# Designing a minibinder for a DUF1093 protein

How can one small protein cover an oily helix while also satisfying polar backbone groups and scattered charges? That is the problem posed by this site on a DUF1093 domain-containing protein from Enterococcus. Hydrophobic side chains favor burial, whereas polar groups give up water readily only when they find another partner.

The target sequence is: MKRLSGFLFIIALLLGGYYLWYHQNYSTQEYYTKITTNGERINVAIKNGKETYPHYRYHLNAYNQKNEKKEVEFNSVDSVPLKKNAYLVLHINKKKGVIGWEEVKASKVPSIIINTLNHEASQQ

The starting minibinder, 77 residues long, is: QQKAYFQLDPDDEAFQIIFATILIIIIIIIDAEEEEDDDEDGEEEELEKELKELIKTIAIIIMIHMFIQFFKYRYYR

Predicted complex (target, then binder):
Amino acid sequence: MKRLSGFLFIIALLLGGYYLWYHQNYSTQEYYTKITTNGERINVAIKNGKETYPHYRYHLNAYNQKNEKKEVEFNSVDSVPLKKNAYLVLHINKKKGVIGWEEVKASKVPSIIINTLNHEASQQ
Amino acid sequence: QQKAYFQLDPDDEAFQIIFATILIIIIIIIDAEEEEDDDEDGEEEELEKELKELIKTIAIIIMIHMFIQFFKYRYYR
């Protein structure tokens, strides 16, 4: 009976521990943005810190489905600037910030958000 | 222009490696006990064997999920 309780405790630790860690570090909330700038070219260090290569860094406003604004920063991939006027959905973790993004069609962006994004784009 | 995710955080990568190592050690310990627990027959032994197999299965599932996470978060630098 005591060995049985020990095994159950191990199971609970494995499941609970992994779940809590994963949730804190990789759960995300979705925000939408529009690429309205050419991006700032920056040099990003490679793993060993001895070499760098260029990325394009973006500092933009993004909006969630409640139309709440968040200022975000993220980089392009493969040293290539993102397509201007493209819409992205950003996957934002509270602890890590933007941990991923993908391009979406305008039709996939909620109407209230796309109107807000396009209004901002038209202002200088 | 596909999904773009950056690699796992180096601190998170170390954590996942350590956790996977602990899971592997648990499996090895359980397998070693099964070789040595051959001298008693009983109903409690059957339940204990089932729980040991369940723990190994859960550890394997967690390791598979961790492995999938490495491939899901592609390195784009």

Every structure and binding outcome here is a prediction drawn from a modeled interface, and none is measured. Each mutant is made from the best design so far, the incumbent, and compared with it. The first incumbent is the starting design, which cannot be placed on the target with confidence.

## Mutant 1

What happens to binding in the K3M+D9E+D12G+E48K mutant? It is predicted to go down, so the starting design stays.

The changes remove a positive charge from the binder's strand, lengthen an acidic loop residue, put glycine in the first helix and reverse a charge in the second. Glycine tends to loosen helices, but neither design has a dependable pose, so contacts cannot explain the result.

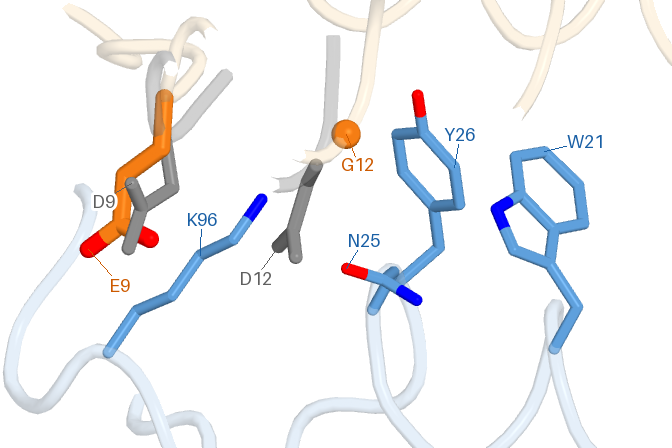
Binder changes D12G and D9E are shown with target W21, N25, Y26 and K96, with old side chains gray, new ones orange and target residues blue. Throughout, dashed lines are the polar contacts of just the one model drawn; the description keeps to bonds found in a majority of the models.

## Mutant 2

Could D12E+K52Q+I58R weaken the interaction with the target? Yes, it is expected to weaken it, and the changes are dropped.

The acid at binder position 12 grows by one carbon, while the second helix loses a lysine and trades a hydrophobic isoleucine for charged arginine. With no reliable placement before or after, the cause remains open.

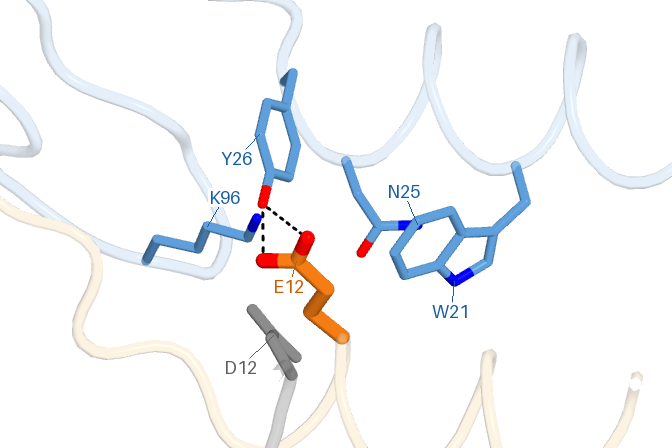
Binder change D12E appears with target W21, N25, Y26 and K96.

## Mutant 3

Is L8H+F15W+E44Q+Y76L likely to hurt the interaction? Yes, the prediction is that it does, leaving the incumbent in place.

In the binder's loops, a leucine becomes more polar and a tyrosine loses its ring. The first helix gains a larger aromatic group and the second loses an acid. The complex is still too uncertain to say what any of them touches.

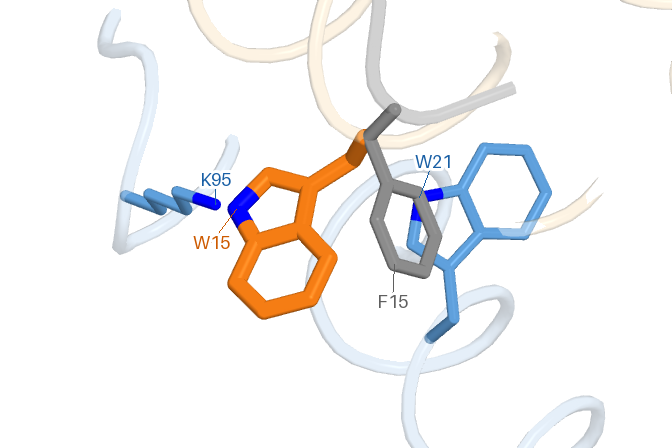
Binder change F15W is drawn with target W21 and K95.

## Mutant 4

Is Q2L+D9P+F19M+M66R good or bad for binding? It is predicted to be bad, and it is set aside.

Leucine makes the binder's N-terminus oilier, proline restricts a loop, methionine replaces a ring in the first helix and arginine brings charge to the second. No trustworthy pose emerges to separate these effects.

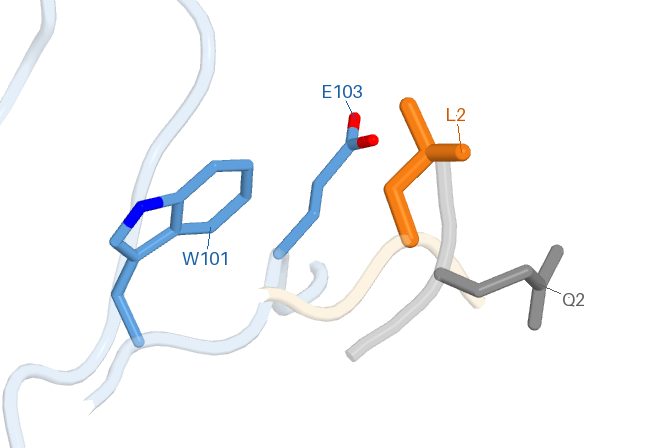
Binder change Q2L is shown with target W101 and E103.

## Mutant 5

Does Q2N+K3H+F19Q+E48K leave the target bound more firmly than the incumbent does? No, the computed binding is less firm, so the starting design remains.

The mutant shortens an amide and replaces a lysine near the binder's N-terminus, makes an aromatic helix position polar and reverses the charge at position 48. Losing hydrophobic surface could matter, though there are no credible contacts to test that idea against.

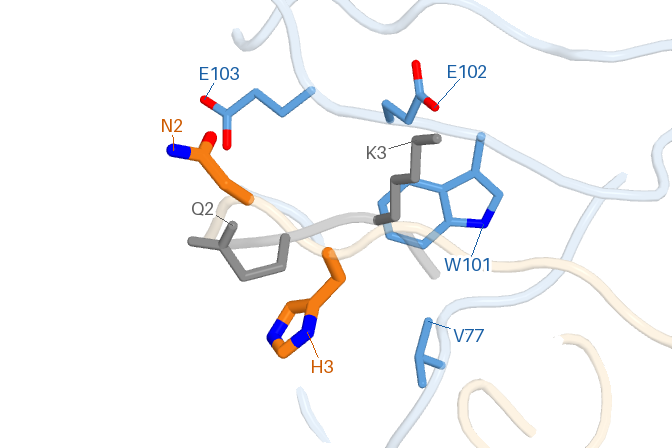
Binder changes K3H and Q2N appear with target V77, W101, E102 and E103.

## Mutant 6

What does D9P+L51I+Q69L do to binding? It impairs it in the model, and nothing carries forward.

Besides the loop proline, the binder's second helix receives a leucine isomer at position 51 and a hydrocarbon in place of an amide at 69. The binder's position remains unresolved, and so does the reason for the decline.

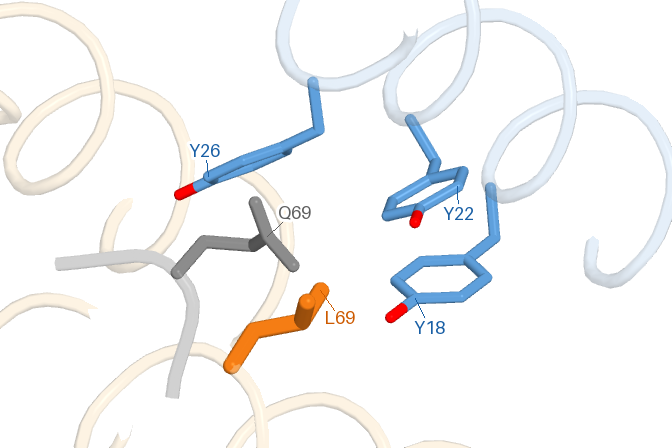
Binder change Q69L is drawn with target Y18, Y22 and Y26.

## Mutant 7

What happens to binding with A4G+I26L+R77Q? It is predicted to go up, and this mutant becomes the incumbent.

A well-defined complex now appears. Binder G4, in the strand, forms a backbone-to-backbone hydrogen bond with target W101. Binder L26, in the first helix, rests against target F7, I10 and I11, while binder Q77 makes no lasting contact.

Removing alanine's methyl may let the two backbones approach, and leucine, which branches farther from the backbone than isoleucine, may fit the target's oily helix better. Since the changes arrive together, none can claim the gain alone.

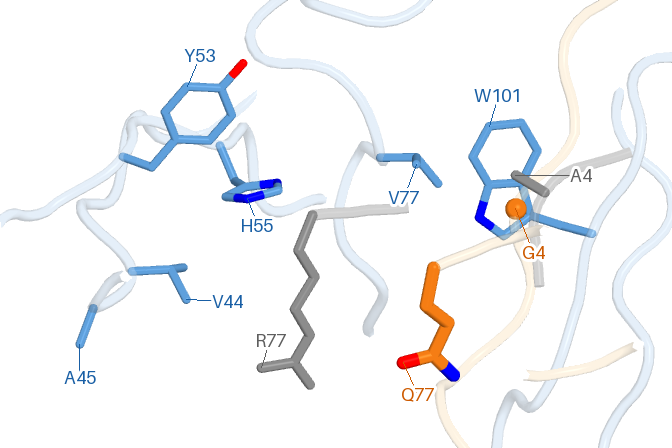
Binder changes A4G and R77Q are shown with target V44, Y53, H55, V77 and W101.

## Mutant 8

Could D9Y+F15L+I29V+E44S weaken the interaction? Yes, predicted binding falls sharply, and mutant 7 stays.

In the incumbent, binder D9 forms a salt bridge with target K96, binder F15 and I29 lie against target W21 and F7 respectively, and binder E44 grazes target M1. The mutant loses its defined pose. Shrinking two side chains that meet aromatic rings may contribute, although the other changes could too.

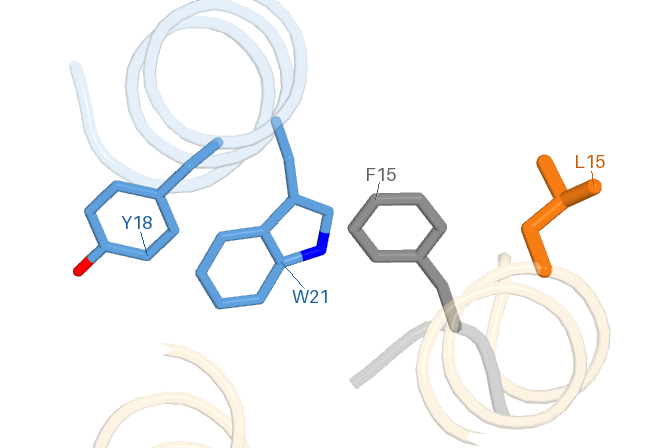
Binder change F15L appears with target Y18 and W21.

## Mutant 9

Is Q2V+D9Y+D12I+K52I likely to hurt the interaction? Yes, the modeled harm is large, and the changes are discarded.

Before the change, binder Q2 touches target L82 and W101 and hydrogen-bonds to target E103 through both backbone and side chain. Binder D12 sits against target W21 and Y26, hydrogen-bonds to that tyrosine and, like binder D9, pairs with target K96. Binder K52 only brushes target L4.

The mutant cannot be placed reliably. Valine and isoleucine side chains cannot hydrogen-bond, which makes positions 2 and 12 plausible suspects.

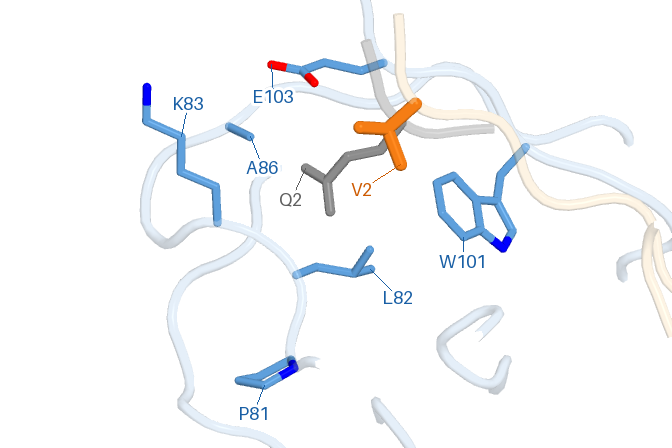
Binder change Q2V is drawn with target L82, K83, W101 and E103.

## Mutant 10

Is L8Y+I22V+I30L good or bad for binding? It is predicted to be neither, so mutant 7 is retained.

Binder V22 still meets target L14, and binder L30 still meets target F7. Binder loop position 8 loses its contact with target Y26. Elsewhere, binder K52 settles against target L4 as binder L26 leaves target I10. These parts of the interface appear to tolerate modest reshaping, though gains and losses could also cancel.

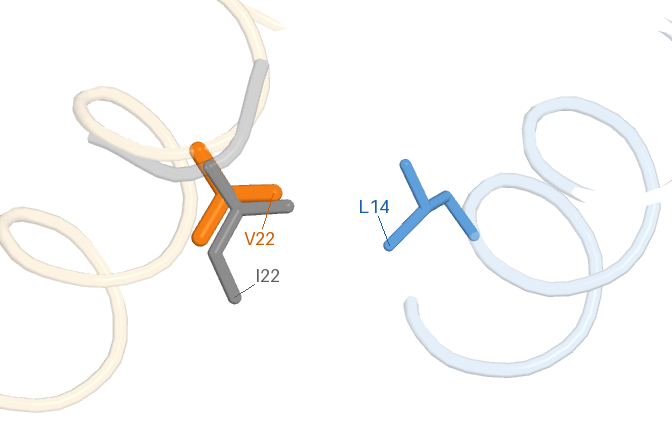
Binder change I22V is shown with target L14.

## Mutant 11

Does K3Y+Y5L+E48T hold the target more firmly than the incumbent? No, it is expected to hold less firmly, and it is not kept.

Binder position 3 stays against target E102. However, binder Y5 lies on target G100 and hydrogen-bonds to target E102, whereas leucine there only skims target V77, I99 and G100. Threonine at binder position 48 keeps contact with target L4 but loses a hydrogen bond to the backbone of target M1.

Other contacts shift both ways: for example, binder Q16 gains a hydrogen bond to target Y18, and binder Q2 loses one to target E103. The losses may simply outweigh the gains.

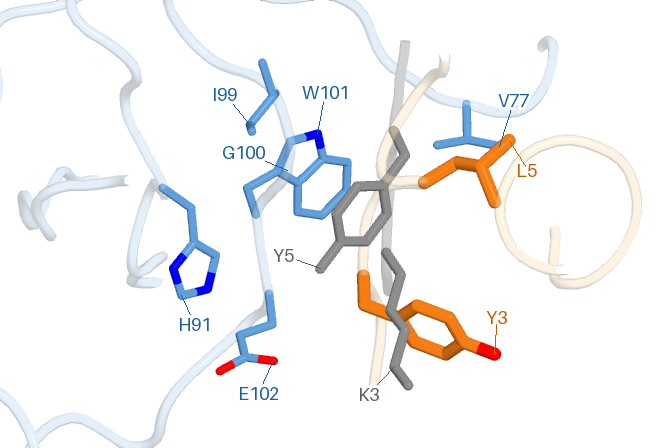
Binder changes Y5L and K3Y appear with target V77, I99, G100 and E102.

## Mutant 12

How does D9P+Q16L+I29L+Q77R affect binding? It improves predicted binding, and all four changes pass into the new incumbent.

Binder P9 gives up the salt bridge and only lightly touches target Y26 and K96, so that charge pair appears dispensable. Binder L16 keeps the contact with target W21, binder L29 keeps that with target F7, and the restored R77 grazes target V77. Binder F6 also gains contact with target Y26 and K96, and binder Y5 now rests against target E102.

Leucine may suit the tryptophan ring better than glutamine does, and proline may shape the loop. Yet D9P also occurs in mutants 4 and 6, so it is no guarantee of improvement.

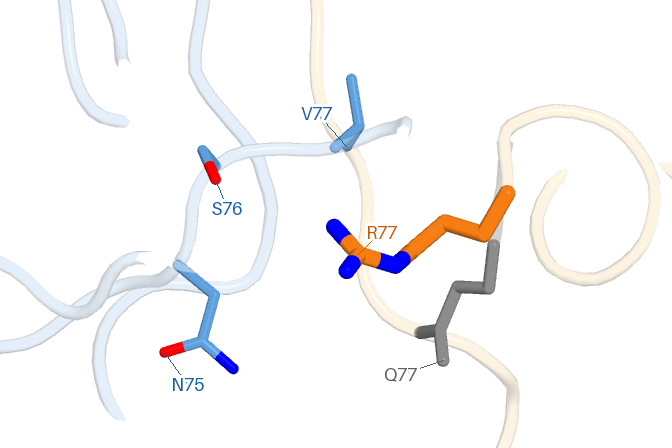
Binder change Q77R is drawn with target N75, S76 and V77.

## Mutant 13

What happens to binding in the Q1F+F15Y+L26Y+M66W mutant? It drops steeply in the prediction, and mutant 12 stays.

In the incumbent, binder Q1, F15 and M66 meet target E103, W21 and Y18 respectively, while binder L26 covers target F7, I10 and I11. No convincing pose survives the changes. The new tyrosines may bring hydroxyls into places without hydrogen-bond partners, or tryptophan may crowd its neighbors.

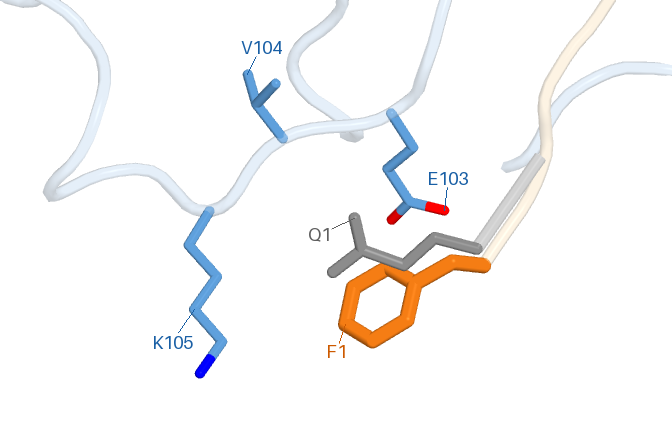
Binder change Q1F is shown with target E103, V104 and K105.

## Mutant 14

Could L8W+L26F+Y73W weaken the interaction? Yes, it is predicted to weaken it greatly, so the incumbent is unchanged.

Binder loop residues L8 and Y73 both lean on target Y26 beforehand, and binder L26 occupies the patch around target F7. Afterward the placement is uncertain. Two tryptophans might compete for room around one tyrosine, but the result for a group does not tell us how each change behaves separately.

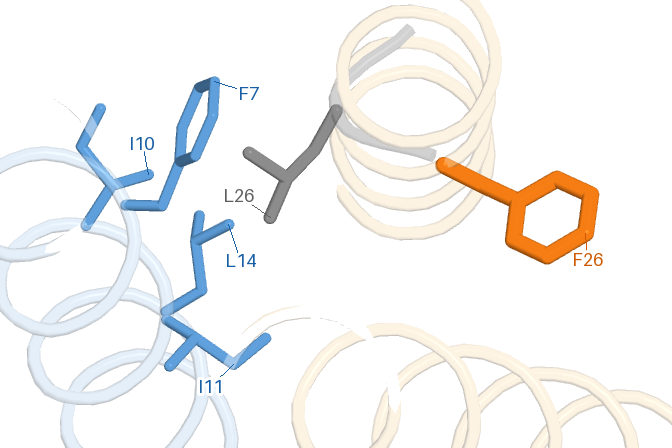
Binder change L26F is laid onto the earlier design's pose, with target F7, I10, I11 and L14.

## Mutant 15

Is F19E+I55V+I58M+H65K likely to hurt the interaction? Yes, computed binding suffers badly, and the mutant is dropped.

All four positions face the target's helical stretch. Binder F19 contacts target L14 and Y18, binder I55 contacts target F7, L8 and I11, and binder I58 also meets target I11. Binder H65 lies against target Y18 and Y22 and hydrogen-bonds to the former.

The mutant has no settled pose. A reasonable inference is that charges at 19 and 65 are costly to bury, while valine at 55 may leave a gap.

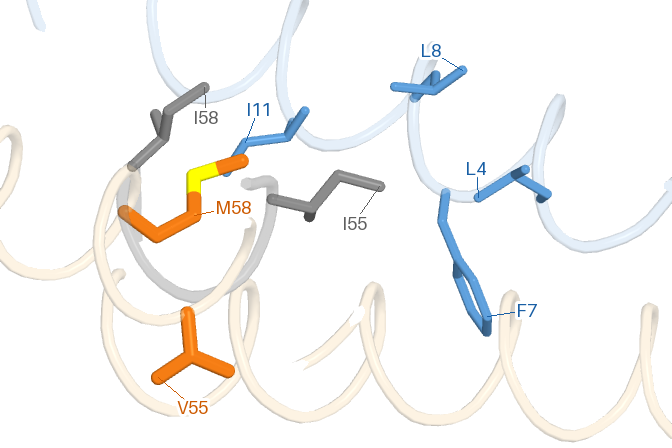
Binder changes I55V and I58M are laid onto the earlier design's pose, with target L4, F7, L8 and I11.

## Mutant 16

Is Q2Y+G4I+A59W good or bad for binding? It is predicted to be very bad, and mutant 12 remains.

Binder Q2 and G4 provide backbone hydrogen bonds to target E103 and W101 respectively, and binder A59 just reaches target I11. With all three enlarged, the model no longer finds a clear arrangement. Isoleucine at position 4 may hold the backbones apart, consistent with mutant 7, though either new ring could also interfere.

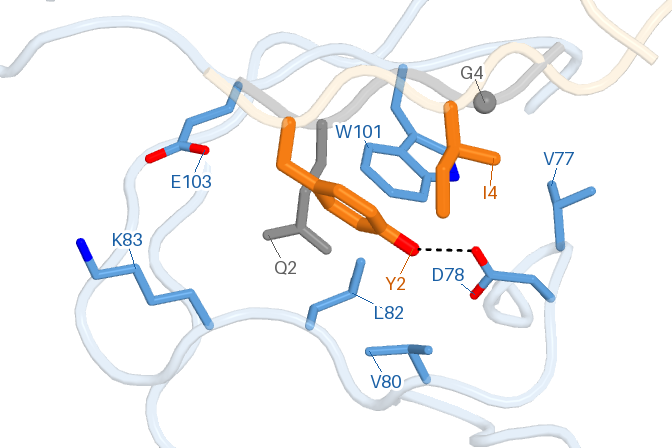
Binder changes Q2Y and G4I appear with target V77, L82, K83, W101 and E103.

## Mutant 17

Does Y5T+L16Q+M66I leave the target bound more firmly? No, the modeled hold is weaker, so the changes are not adopted.

Binder Y5 contacts target H91, G100 and E102 and hydrogen-bonds to the last, whereas threonine only brushes target I99 and G100. Binder Q16 stays on target W21 and adds a hydrogen bond to target Y18, which binder I66 still touches.

Binder F15 and L23 gain contacts with target Y18 and L15 respectively, but binder I22 and L23 both leave target L14. Poorer coverage of that leucine may contribute, and the added hydrogen bond evidently does not ensure a better result.

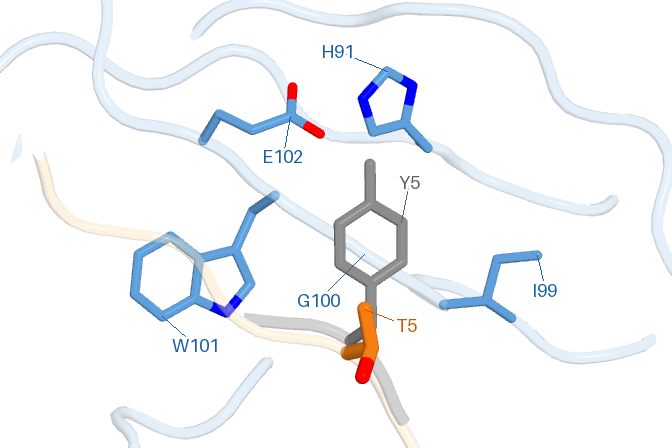
Binder change Y5T is drawn with target H91, I99, G100, W101 and E102.

## Mutant 18

What does F6Y+L23E+Q69K+Y73F do to binding? It severely impairs it in the prediction, and the incumbent stands.

Binder F6 nestles among target Y26, K96 and I99, pairing its backbone with that of the isoleucine. Binder L23 covers target L14, binder Q69 touches and hydrogen-bonds to target Y22, and binder Y73 meets target Y26. The mutant lacks a reliable pose. An acid facing leucine or an extra hydroxyl at position 6 could be responsible, but neither is tested alone.

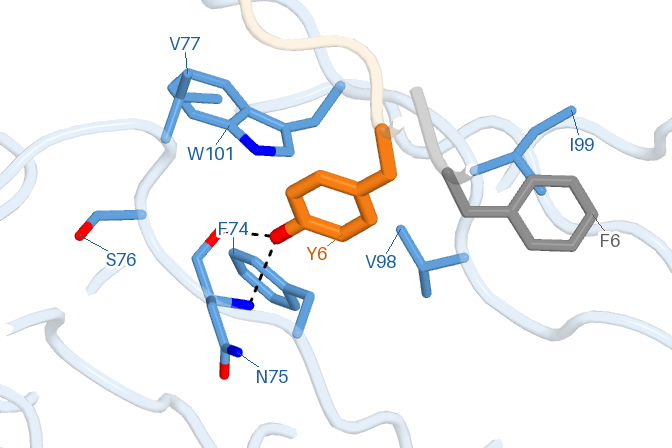
Binder change F6Y is shown with target F74, V77, V98, I99 and W101.

## Mutant 19

What happens to binding with L26F+E48Q+Q69V? It is predicted to rise greatly, and this mutant becomes the incumbent.

Binder F26 keeps leucine's contacts with target F7, I10 and I11 and extends to target L14. Binder Q48 stays against target M1 and L4, while binder V69 remains on target Y22 without glutamine's hydrogen bond. Elsewhere, binder R77 gains a salt bridge with target D78, and binder Y5 loses its contacts with target G100 and E102, suggesting that they are not essential.

The broader ring plausibly covers more of the oily helix. However, L26F also appears in mutant 14, which fares far worse, so the accompanying changes matter and phenylalanine cannot take sole credit.

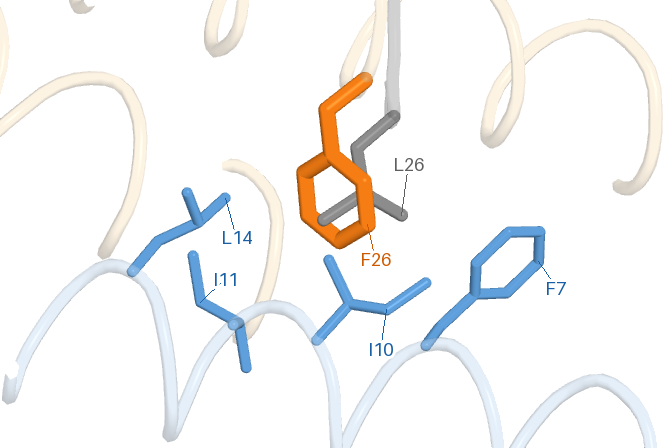
Binder change L26F appears with target F7, I10, I11 and L14.

## What this target wants from a binder

The best design is mutant 19, with far better predicted binding than the start and a confidently modeled interface. It carries A4G+D9P+Q16L+I26F+I29L+E48Q+Q69V, with position 77 back at its original arginine.

Its sequence is: QQKGYFQLPPDDEAFLIIFATILIIFIILIDAEEEEDDDEDGEEEELQKELKELIKTIAIIIMIHMFIVFFKYRYYR

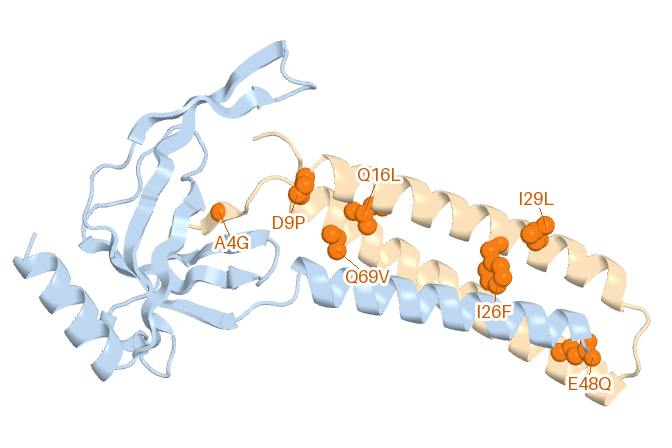
The whole final complex shows the target in pale blue and the binder in pale orange, with side chains that differ from the start as orange spheres.

The predictions favor a continuous hydrophobic face along the target's helix. Binder F19, L23, F26, I30, L51, I55, I58 and I62 cover the stretch from target L4 to Y18. Farther along, binder F15 and L16 meet target W21, while binder H65, M66 and V69 cover target Y18 and Y22, with histidine supplying a hydrogen bond. Aromatic binder residues F6 and Y73 adjoin target Y26 and I99.

They also favor backbone pairing of binder positions 2, 4 and 6 with target E103, W101 and I99, with a hydrogen-bonding glutamine at 2 and glycine at 4. Charges fit where they have partners: binder D12 with target K96, binder E33 and E36 with target R3, and binder R77 with target D78.

Because every mutant combines changes, the cautions are inferences. The predictions argue against acids at binder positions 19 and 23, bulk at 4, hydrophobic replacements at 2 and 12, and paired tryptophans at 8 and 73. They favor a binder that covers the oily helix while leaving its own strand room to pair with the target's.